The starting design is a 70-residue helical minibinder, and the prediction gives it no reliable resting place on its target, a peptidase A2 domain-containing protein from Paenibacillus. All structures and binding effects here are computed estimates that only experiments could confirm.

Target sequence: MAVELRLLHGLPIVDIDVIFAGRRLRLENILMDTGSAGTILDADAVFEIGVKPEGSDKTAIIHGVGGTEIVFTKWFDSVILGEWSVNSCKIEVGAMDYGIDIQGILGFDFIRTAKLVIDTDRMQVYSSN

Starting design: EDLRSILRALARLFRERRAASDDDDDDGYYYYYEDNPPEIWQAVILYFVLRLYERGRMTEEEYEEWLASQ

A model of the two together, with the target as the first chain:
């Protein structure tokens, strides 16, 4: 079943579920962004299921056309979009201080891995699997 | 240990890395992963923990437990 692609301030968004250490969380208003190399989730949101910085975590600098983000990296059990999931994901976590109310960005890494088709004519997303 | 000092160190190193990057083609930038020096790595981690604490997401007890686990 295809997932509805919605607009928030003209930007394409979906909702996802994530599983971390066996705990599930629904994240809303996730930007579908083919222009981002990395997938980033909101640190404030994912703290609810126990995602927090640890001294052993790797950090990274993610550079995009619109700016630079500092992130820490966590291993999620799954990222779920509708009926499709990517398991055992190394995901970046950062501050979502963009001035719009999003809880994360699904980047090209996720889009490729999940084999997503973004259909802007029908405003939906599905996997070609 | 001082949040402002940590943020200033991050801002300085961030500017240095961005300046080195500015000589590259900015158009079509893709995600890339940079390893940071250990002191910056720890400062970034501390920044996020203090941010969570200040924003009311992490309780004082959770913060104390986090400190003890480092």
């Amino acid at each position: 079943m295809a997932v509805e692609l919605r607009l928030l301030h003209g930007l394409p968004i979906v909702d996802i579920d994530v599983i971390f250490a066996g705990r599930r969380l629904r994240l809303e208003n996730i930007l579908m962004d083919t222009g981002s190399a990395g997938t980033i989730l909101d640190a404030d949101a994912v703290f609810e299921i126990g995602v927090k910085p640890e001294g052993s975590d790797k950090t990274a600098i993610i550079h995009g056309v619109g700016g630079t983000e500092i992130v820490f990296t966590k291993w999620f059990d799954s990222v779920i979009l509708g009926e499709w999931s990517v398991n055992s994901c190394k995901i970046e976590v950062g501050a979502m201080d963009y001035g719009i109310d999003i809880q994360g960005i699904l980047g090209f890494d996720f889009i490729r891995t999940a084999k997503l088709v973004i259909d802007t004519d029908r405003m939906q997303v599905y996997s070609s699997n | 240990e001082d949040l402002r000092s940590i943020l200033r160190a991050l801002a300085r190193l961030f500017r240095e890395r961005r300046a080195a990057s500015d000589d590259d083609d900015d158009d079509g930038y893709y995600y890339y992963y940079e390893d940071n020096p250990p002191e910056i790595w720890q400062a970034v981690i501390l920044y996020f923990v203090l941010r969570l604490y200040e924003r009311g997401r992490m309780t004082e007890e959770e913060y104390e437990e986090w400190l003890a686990s480092q």

Each candidate makes substitutions in the template, the best binder so far, and is compared with it.

## Position 41

The first candidate changes W to Q at position 41, in the binder's second helix, where no contacts can yet be assigned. What is the impact on predicted binding?

Positive, and Q41 is carried forward. The binder now settles on the target, with Q41 hydrogen-bonding to target T59 and the D57 backbone. A slim amide probably suits this polar spot better than a bulky ring.

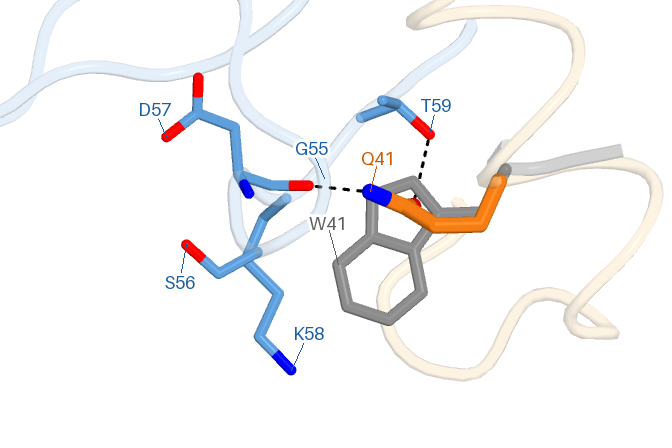
W to Q at position 41 near target D57 and T59, with the old side chain gray, the new one orange and target residues blue. Here and below, any dashes link polar atoms that lie close in one sampled model; the discussion ignores those that don't recur across predictions.

## Position 45

Binder I45, in the second helix, rests against target P53, E54 and T59. With I to V at position 45, is the candidate predicted to bind less well?

Yes, less well, so the template stays. Valine keeps P53 and E54 but loses T59, plausibly because it is shorter. New polar contacts elsewhere do not compensate.

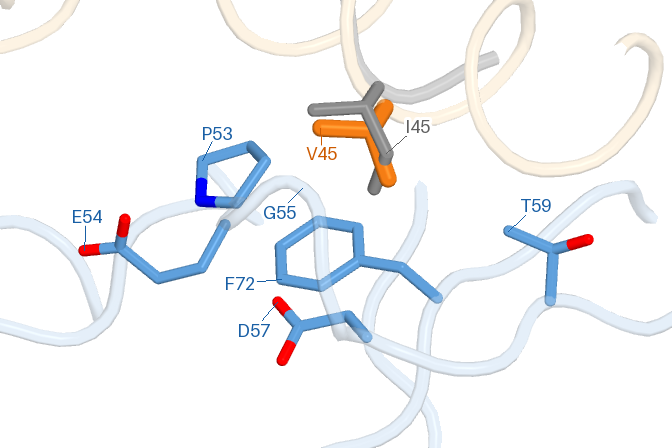
I to V at position 45, beside target P53, E54 and T59.

## Positions 52 and 66

Binder L52 lies against target F47 and P53, while W66, in the third helix, hydrogen-bonds to the target's P53 backbone. Do L to F at position 52 and W to Y at position 66 hurt binding?

No, they are predicted to help, and both enter the template. F52 meets target A43 and F47, while Y66 keeps the hydrogen bond and adds contact with target K52. The rings may fit these surfaces better, but this candidate cannot divide the credit.

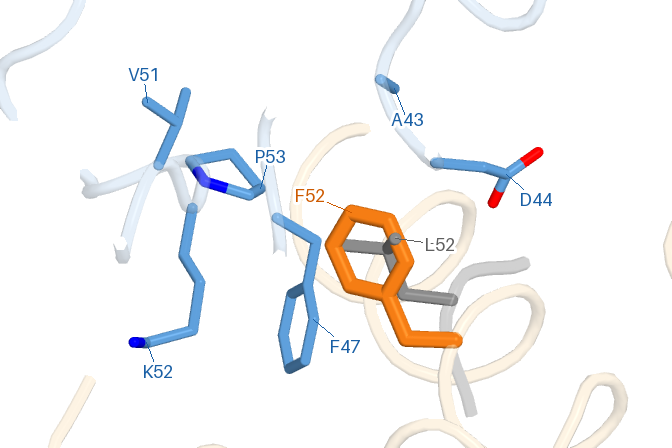
L to F at position 52, near target A43, F47 and P53.

## Position 7

Binder L7, in the first helix, touches target I70. Would L to Q at position 7 strengthen the grip?

No, the modelled grip weakens, and leucine stays. Glutamine still touches I70 but gains no hydrogen bond, so it may bring a polar group to a greasy surface for no return.

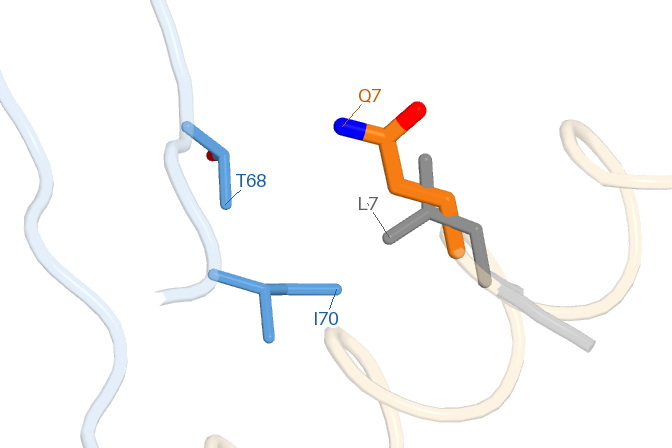
L to Q at position 7, beside target T68 and I70.

## Position 47

Binder Y47, in the second helix, only grazes target A95. Does Y to N at position 47 give tighter predicted binding?

No, far weaker, and it is dropped. The binder no longer docks reliably. So faint a contact cannot explain this; the ring may support the binder's fold, and asparagine is poor at forming helices.

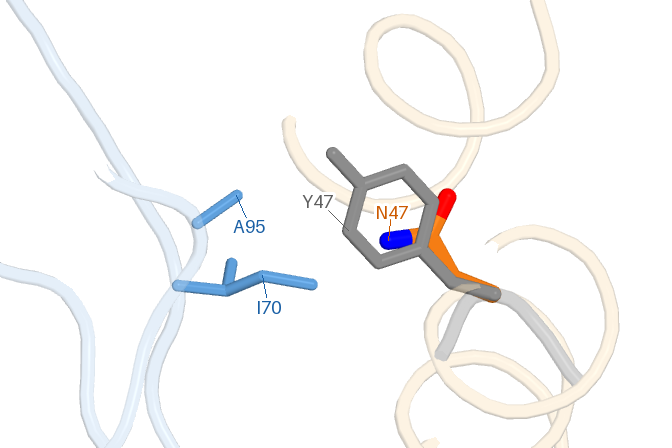
Y to N at position 47, near target I70 and A95.

## Positions 31 and 47

Binder Y31, in a loop, brushes target A60 and I61, as Y47 does target A95. How do Y to F at position 31 and Y to E at position 47 affect predicted binding?

Very negatively, and neither is kept. The placement again becomes uncertain. Losing Y47 is a reasonable suspect after the previous candidate, but F31 may contribute.

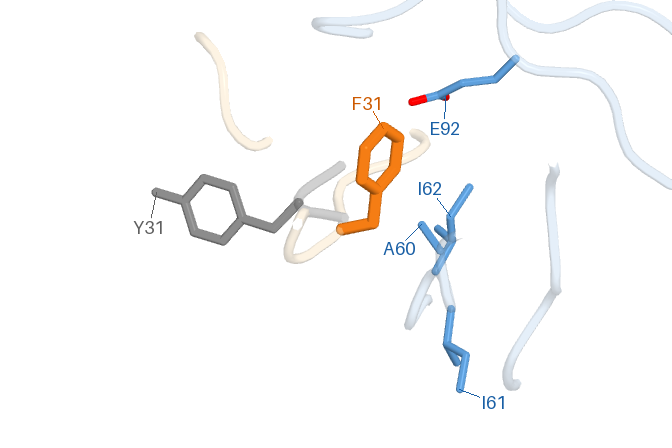
Y to F at position 31, near target A60, I61 and I62.

## Position 7 again

Binder L7 still leans on target I70. Is the candidate with L to K at position 7 expected to bind less well?

No, better, and it becomes the template. Lysine hydrogen-bonds to the target's T68 backbone and forms a salt bridge with target E69. Its reach and charge seem to find polar partners that glutamine missed.

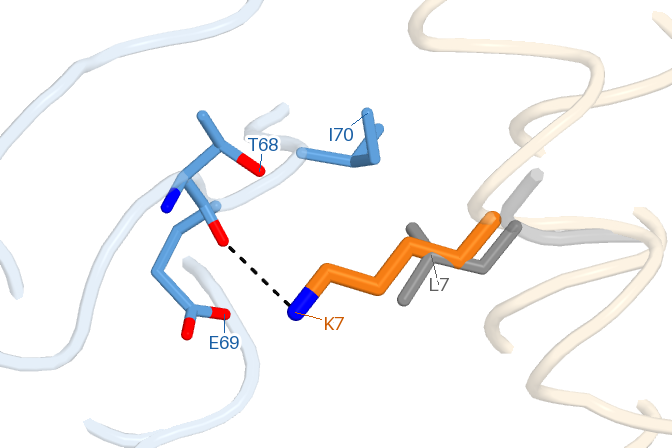
L to K at position 7, with target T68, E69 and I70.

## Positions 48 and 55

In the binder's second helix, F48 nestles among target A43, P53, I70, F72 and G94, and R55 forms a salt bridge with target D44. Would F to Y at position 48 with R to D at position 55 harm binding?

Yes, predicted binding suffers badly, and both are discarded. Y48 keeps the packing and adds hydrogen bonds to the target's I70 and A95 backbones, but D55 puts a negative charge beside target D44. Repulsion is a likely cause, though burying tyrosine's hydroxyl could also cost something.

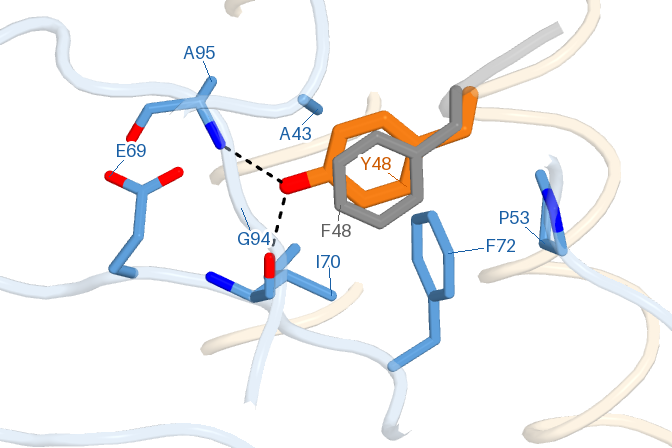
F to Y at position 48, among target A43, P53, I70 and F72.

## Position 52

Binder F52 covers target A43 and F47. Would going back, F to L at position 52, firm up the hold?

No, the computed hold is much weaker, so F52 remains. Leucine touches target F47 and P53 but gives up A43, and binder K7, F14 and Y47 each lose a contact. Tested alone, the ring matters, perhaps by filling this patch and steadying the whole interface.

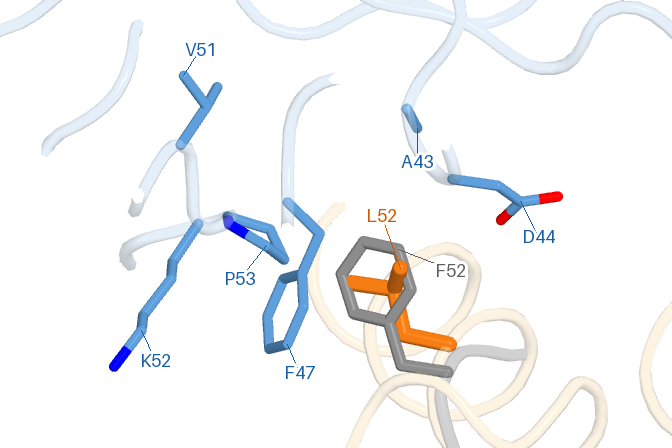
F to L at position 52, near target A43, F47 and P53.

## Position 45 in this template

Binder I45 now touches only target P53 and E54. Does I to V at position 45 make predicted binding tighter here?

No, looser, and isoleucine stays. Valine touches the same residues and the first helix even gains a contact, so the contacts do not explain the decline.

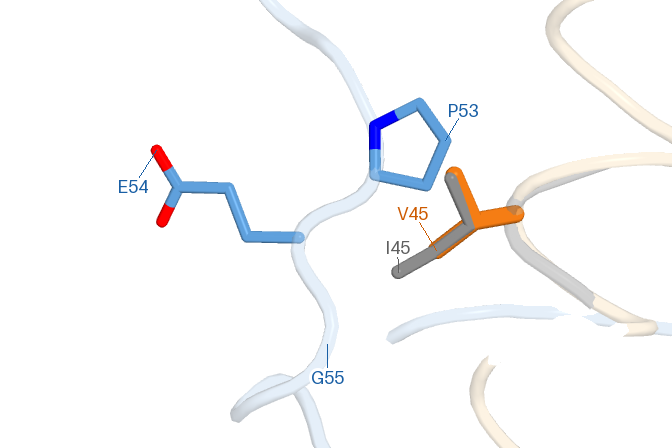
I to V at position 45, beside target P53 and E54.

## Position 57

Binder R57, in a loop, lies along target D44 and F47 and forms a salt bridge with D44. What does R to N at position 57 do to predicted binding?

The effect is strongly negative, and the template stands. Asparagine hydrogen-bonds to D44 and still touches F47, but a short, neutral side chain probably replaces neither arginine's charge nor its long packing surface.

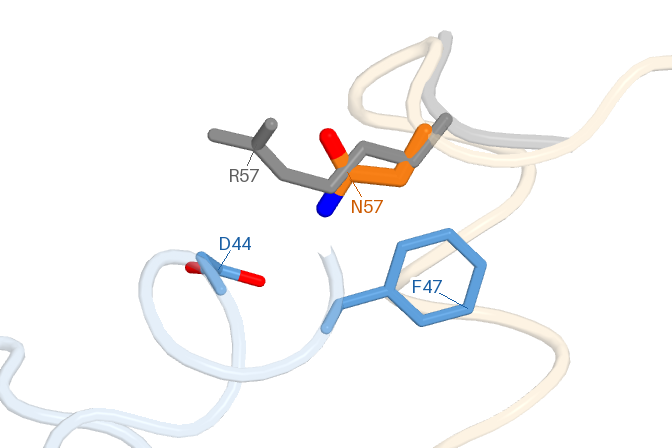
R to N at position 57, facing target D44 and F47.

## Positions 57 and 66

Binder R57 pairs with target D44, and binder Y66 holds target K52 and the P53 backbone. With R to M at position 57 and Y to D at position 66, is binding expected to fall?

Yes, it falls, and neither is adopted. Methionine preserves the packing on target D44 and F47 without the salt bridge. D66 trades tyrosine's contacts for a salt bridge with target K52. Either exchange could be responsible.

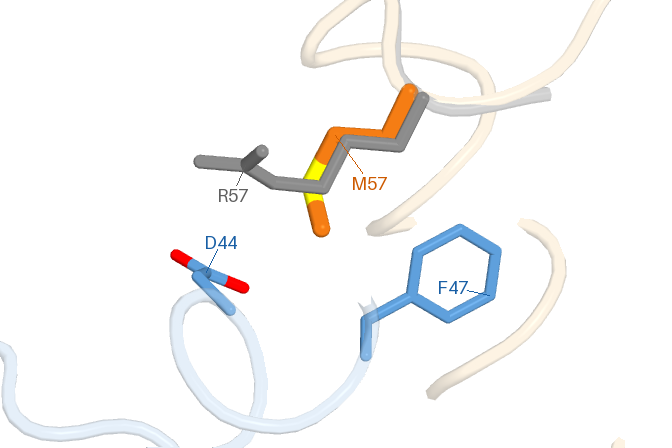
R to M at position 57, facing target D44 and F47.

## Position 11

Binder A11, in the first helix, hardly reaches target I61. Does A to D at position 11 cost any binding?

No, it is essentially neutral in the prediction, and the template keeps alanine. Aspartate hydrogen-bonds to target T68, a gain perhaps offset by its poor fit in helices.

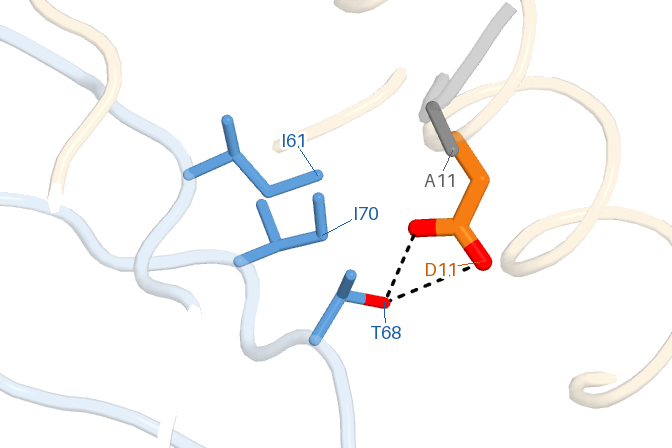
A to D at position 11, near target I61 and T68.

## Positions 10 and 45

Binder L10, in the first helix, touches target I70, and I45 touches target P53 and E54. Would L to F at position 10 with I to Y at position 45 strengthen the grip?

No, the predicted grip weakens sharply, and both are dropped. F10 adds target I61, and Y45 hydrogen-bonds to the target backbone at E54, G55 and D57. Yet binder K7 and F14 lose contacts, suggesting that the added bulk shifts the first helix.

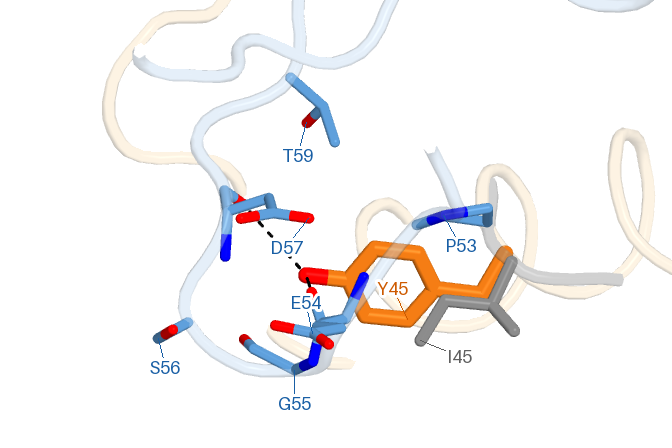
I to Y at position 45, near target P53, E54, G55 and D57.

## Position 45 alone

Binder I45 again starts against target P53 and E54. Does I to Y at position 45, by itself, bind more tightly in the model?

No, much less tightly, so it is set aside. Tyrosine touches only P53, and binder R57 loses its salt bridge with target D44. The ring may be too large here, and it does harm without F10.

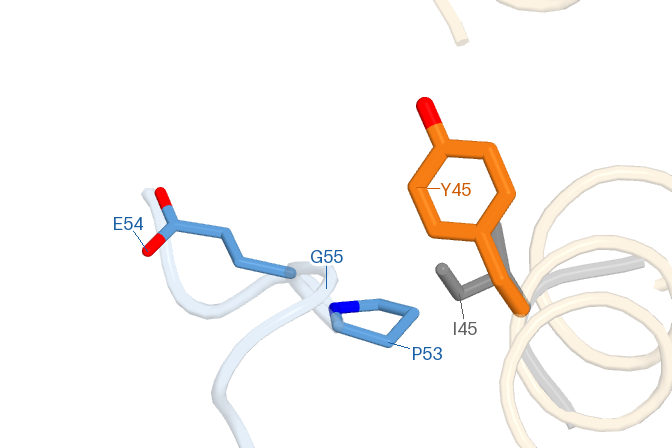
I to Y at position 45, beside target P53, E54 and G55.

## Positions 55 and 57

Binder R55 and R57 both form salt bridges with target D44. What is the predicted impact of R to H at position 55 with R to M at position 57?

Negative, and the arginines stay. H55 hydrogen-bonds to D44 and M57 keeps the packing, but both salt bridges vanish, the probable cost. Both methionine candidates lose less than the asparagine one, hinting that length matters at position 57 alongside charge.

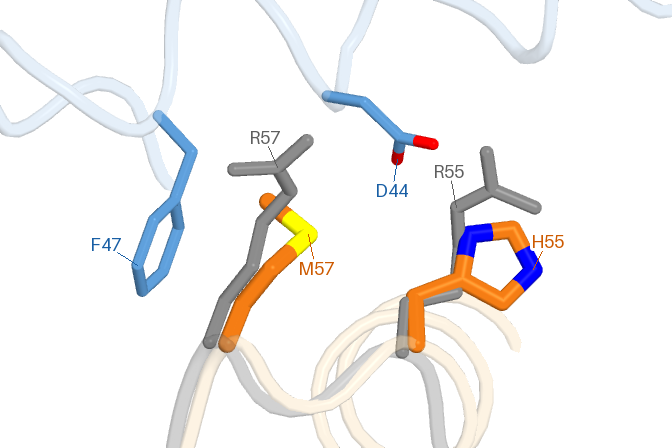
R to M at position 57 and R to H at position 55, near target D44 and F47.

## Position 11 again

Binder A11 makes only glancing contact with target I61. With A to E at position 11, is the candidate predicted to bind less well?

No, better, and it is the new template. Glutamate hydrogen-bonds to target T68, as aspartate did, but also packs against I61 and T68. Its extra length and greater comfort in a helix likely make the difference.

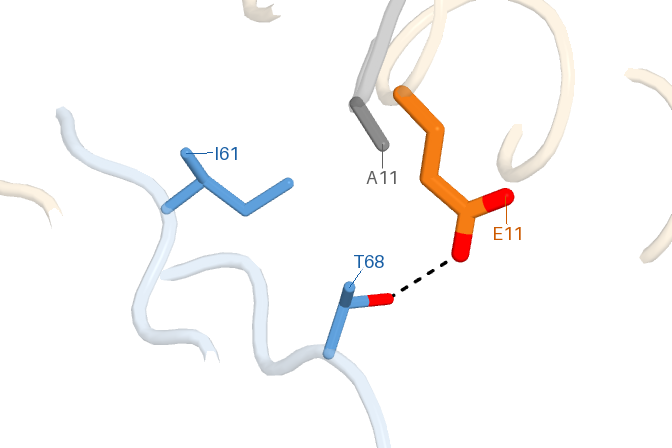
A to E at position 11, beside target I61 and T68.

## Position 45 alongside E11

Binder I45 still rests on target P53 and E54. In this template, does I to V at position 45 hurt?

No, predicted binding is about the same, and the template is unchanged. Valine keeps those contacts, while binder R55 gains packing on target D44. Its earlier penalty apparently depends on the surrounding design.

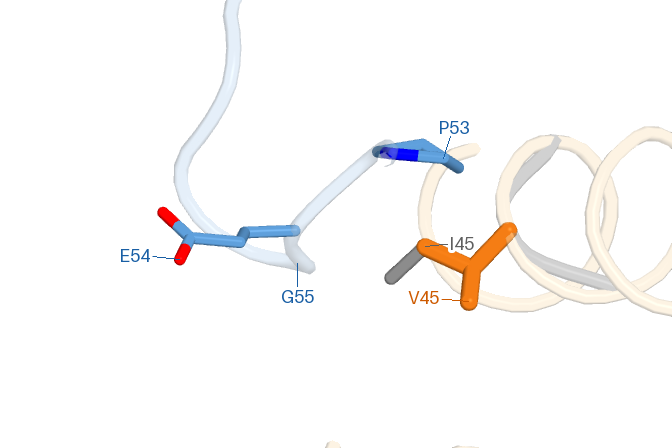
I to V at position 45, near target P53, E54 and G55.

## What the target wants

The best design carries K7, E11, Q41, F52 and Y66. It has a confidently modelled interface and is predicted to bind far better than the start.

Final design: EDLRSIKRALERLFRERRAASDDDDDDGYYYYYEDNPPEIQQAVILYFVLRFYERGRMTEEEYEEYLASQ

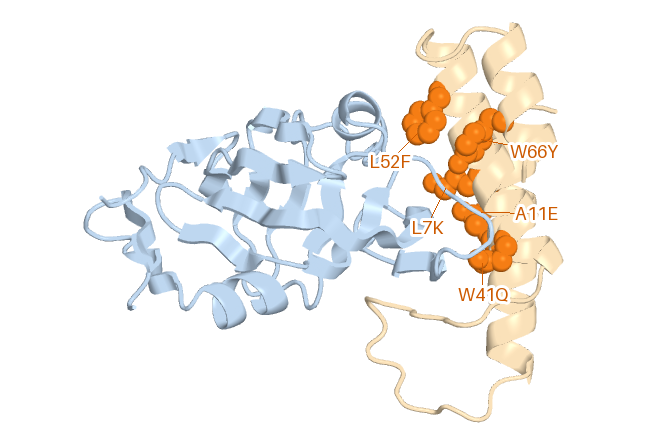
The final complex, with the target pale blue, the binder pale orange and side chains that differ from the start as orange spheres.

The predictions favor an aromatic core on the binder's second helix, with F48 among target A43, P53, I70 and F72, and F52 on target A43 and F47. Beside it they favor positive charge: binder R51, R55 and R57 all pair with target D44, and R51 also with target D97.

Around this core, the favored polar side chains are those that reach a partner: binder Q41 at target T59 and the nearby backbone, and K7 and E11 at target T68. Binder L10 and F14 cover target I70, while Y66 lies against target K52. Position 45 suits a modest branched side chain, with valine at best matching isoleucine.

The predictions argue against tyrosine at binder position 45, leucine at 52, glutamine at 7, and removing the arginines around target D44 or placing an acid there. They also favor keeping binder Y47, which touches target I70 in the final model and appears to matter more than its sparse contacts suggest.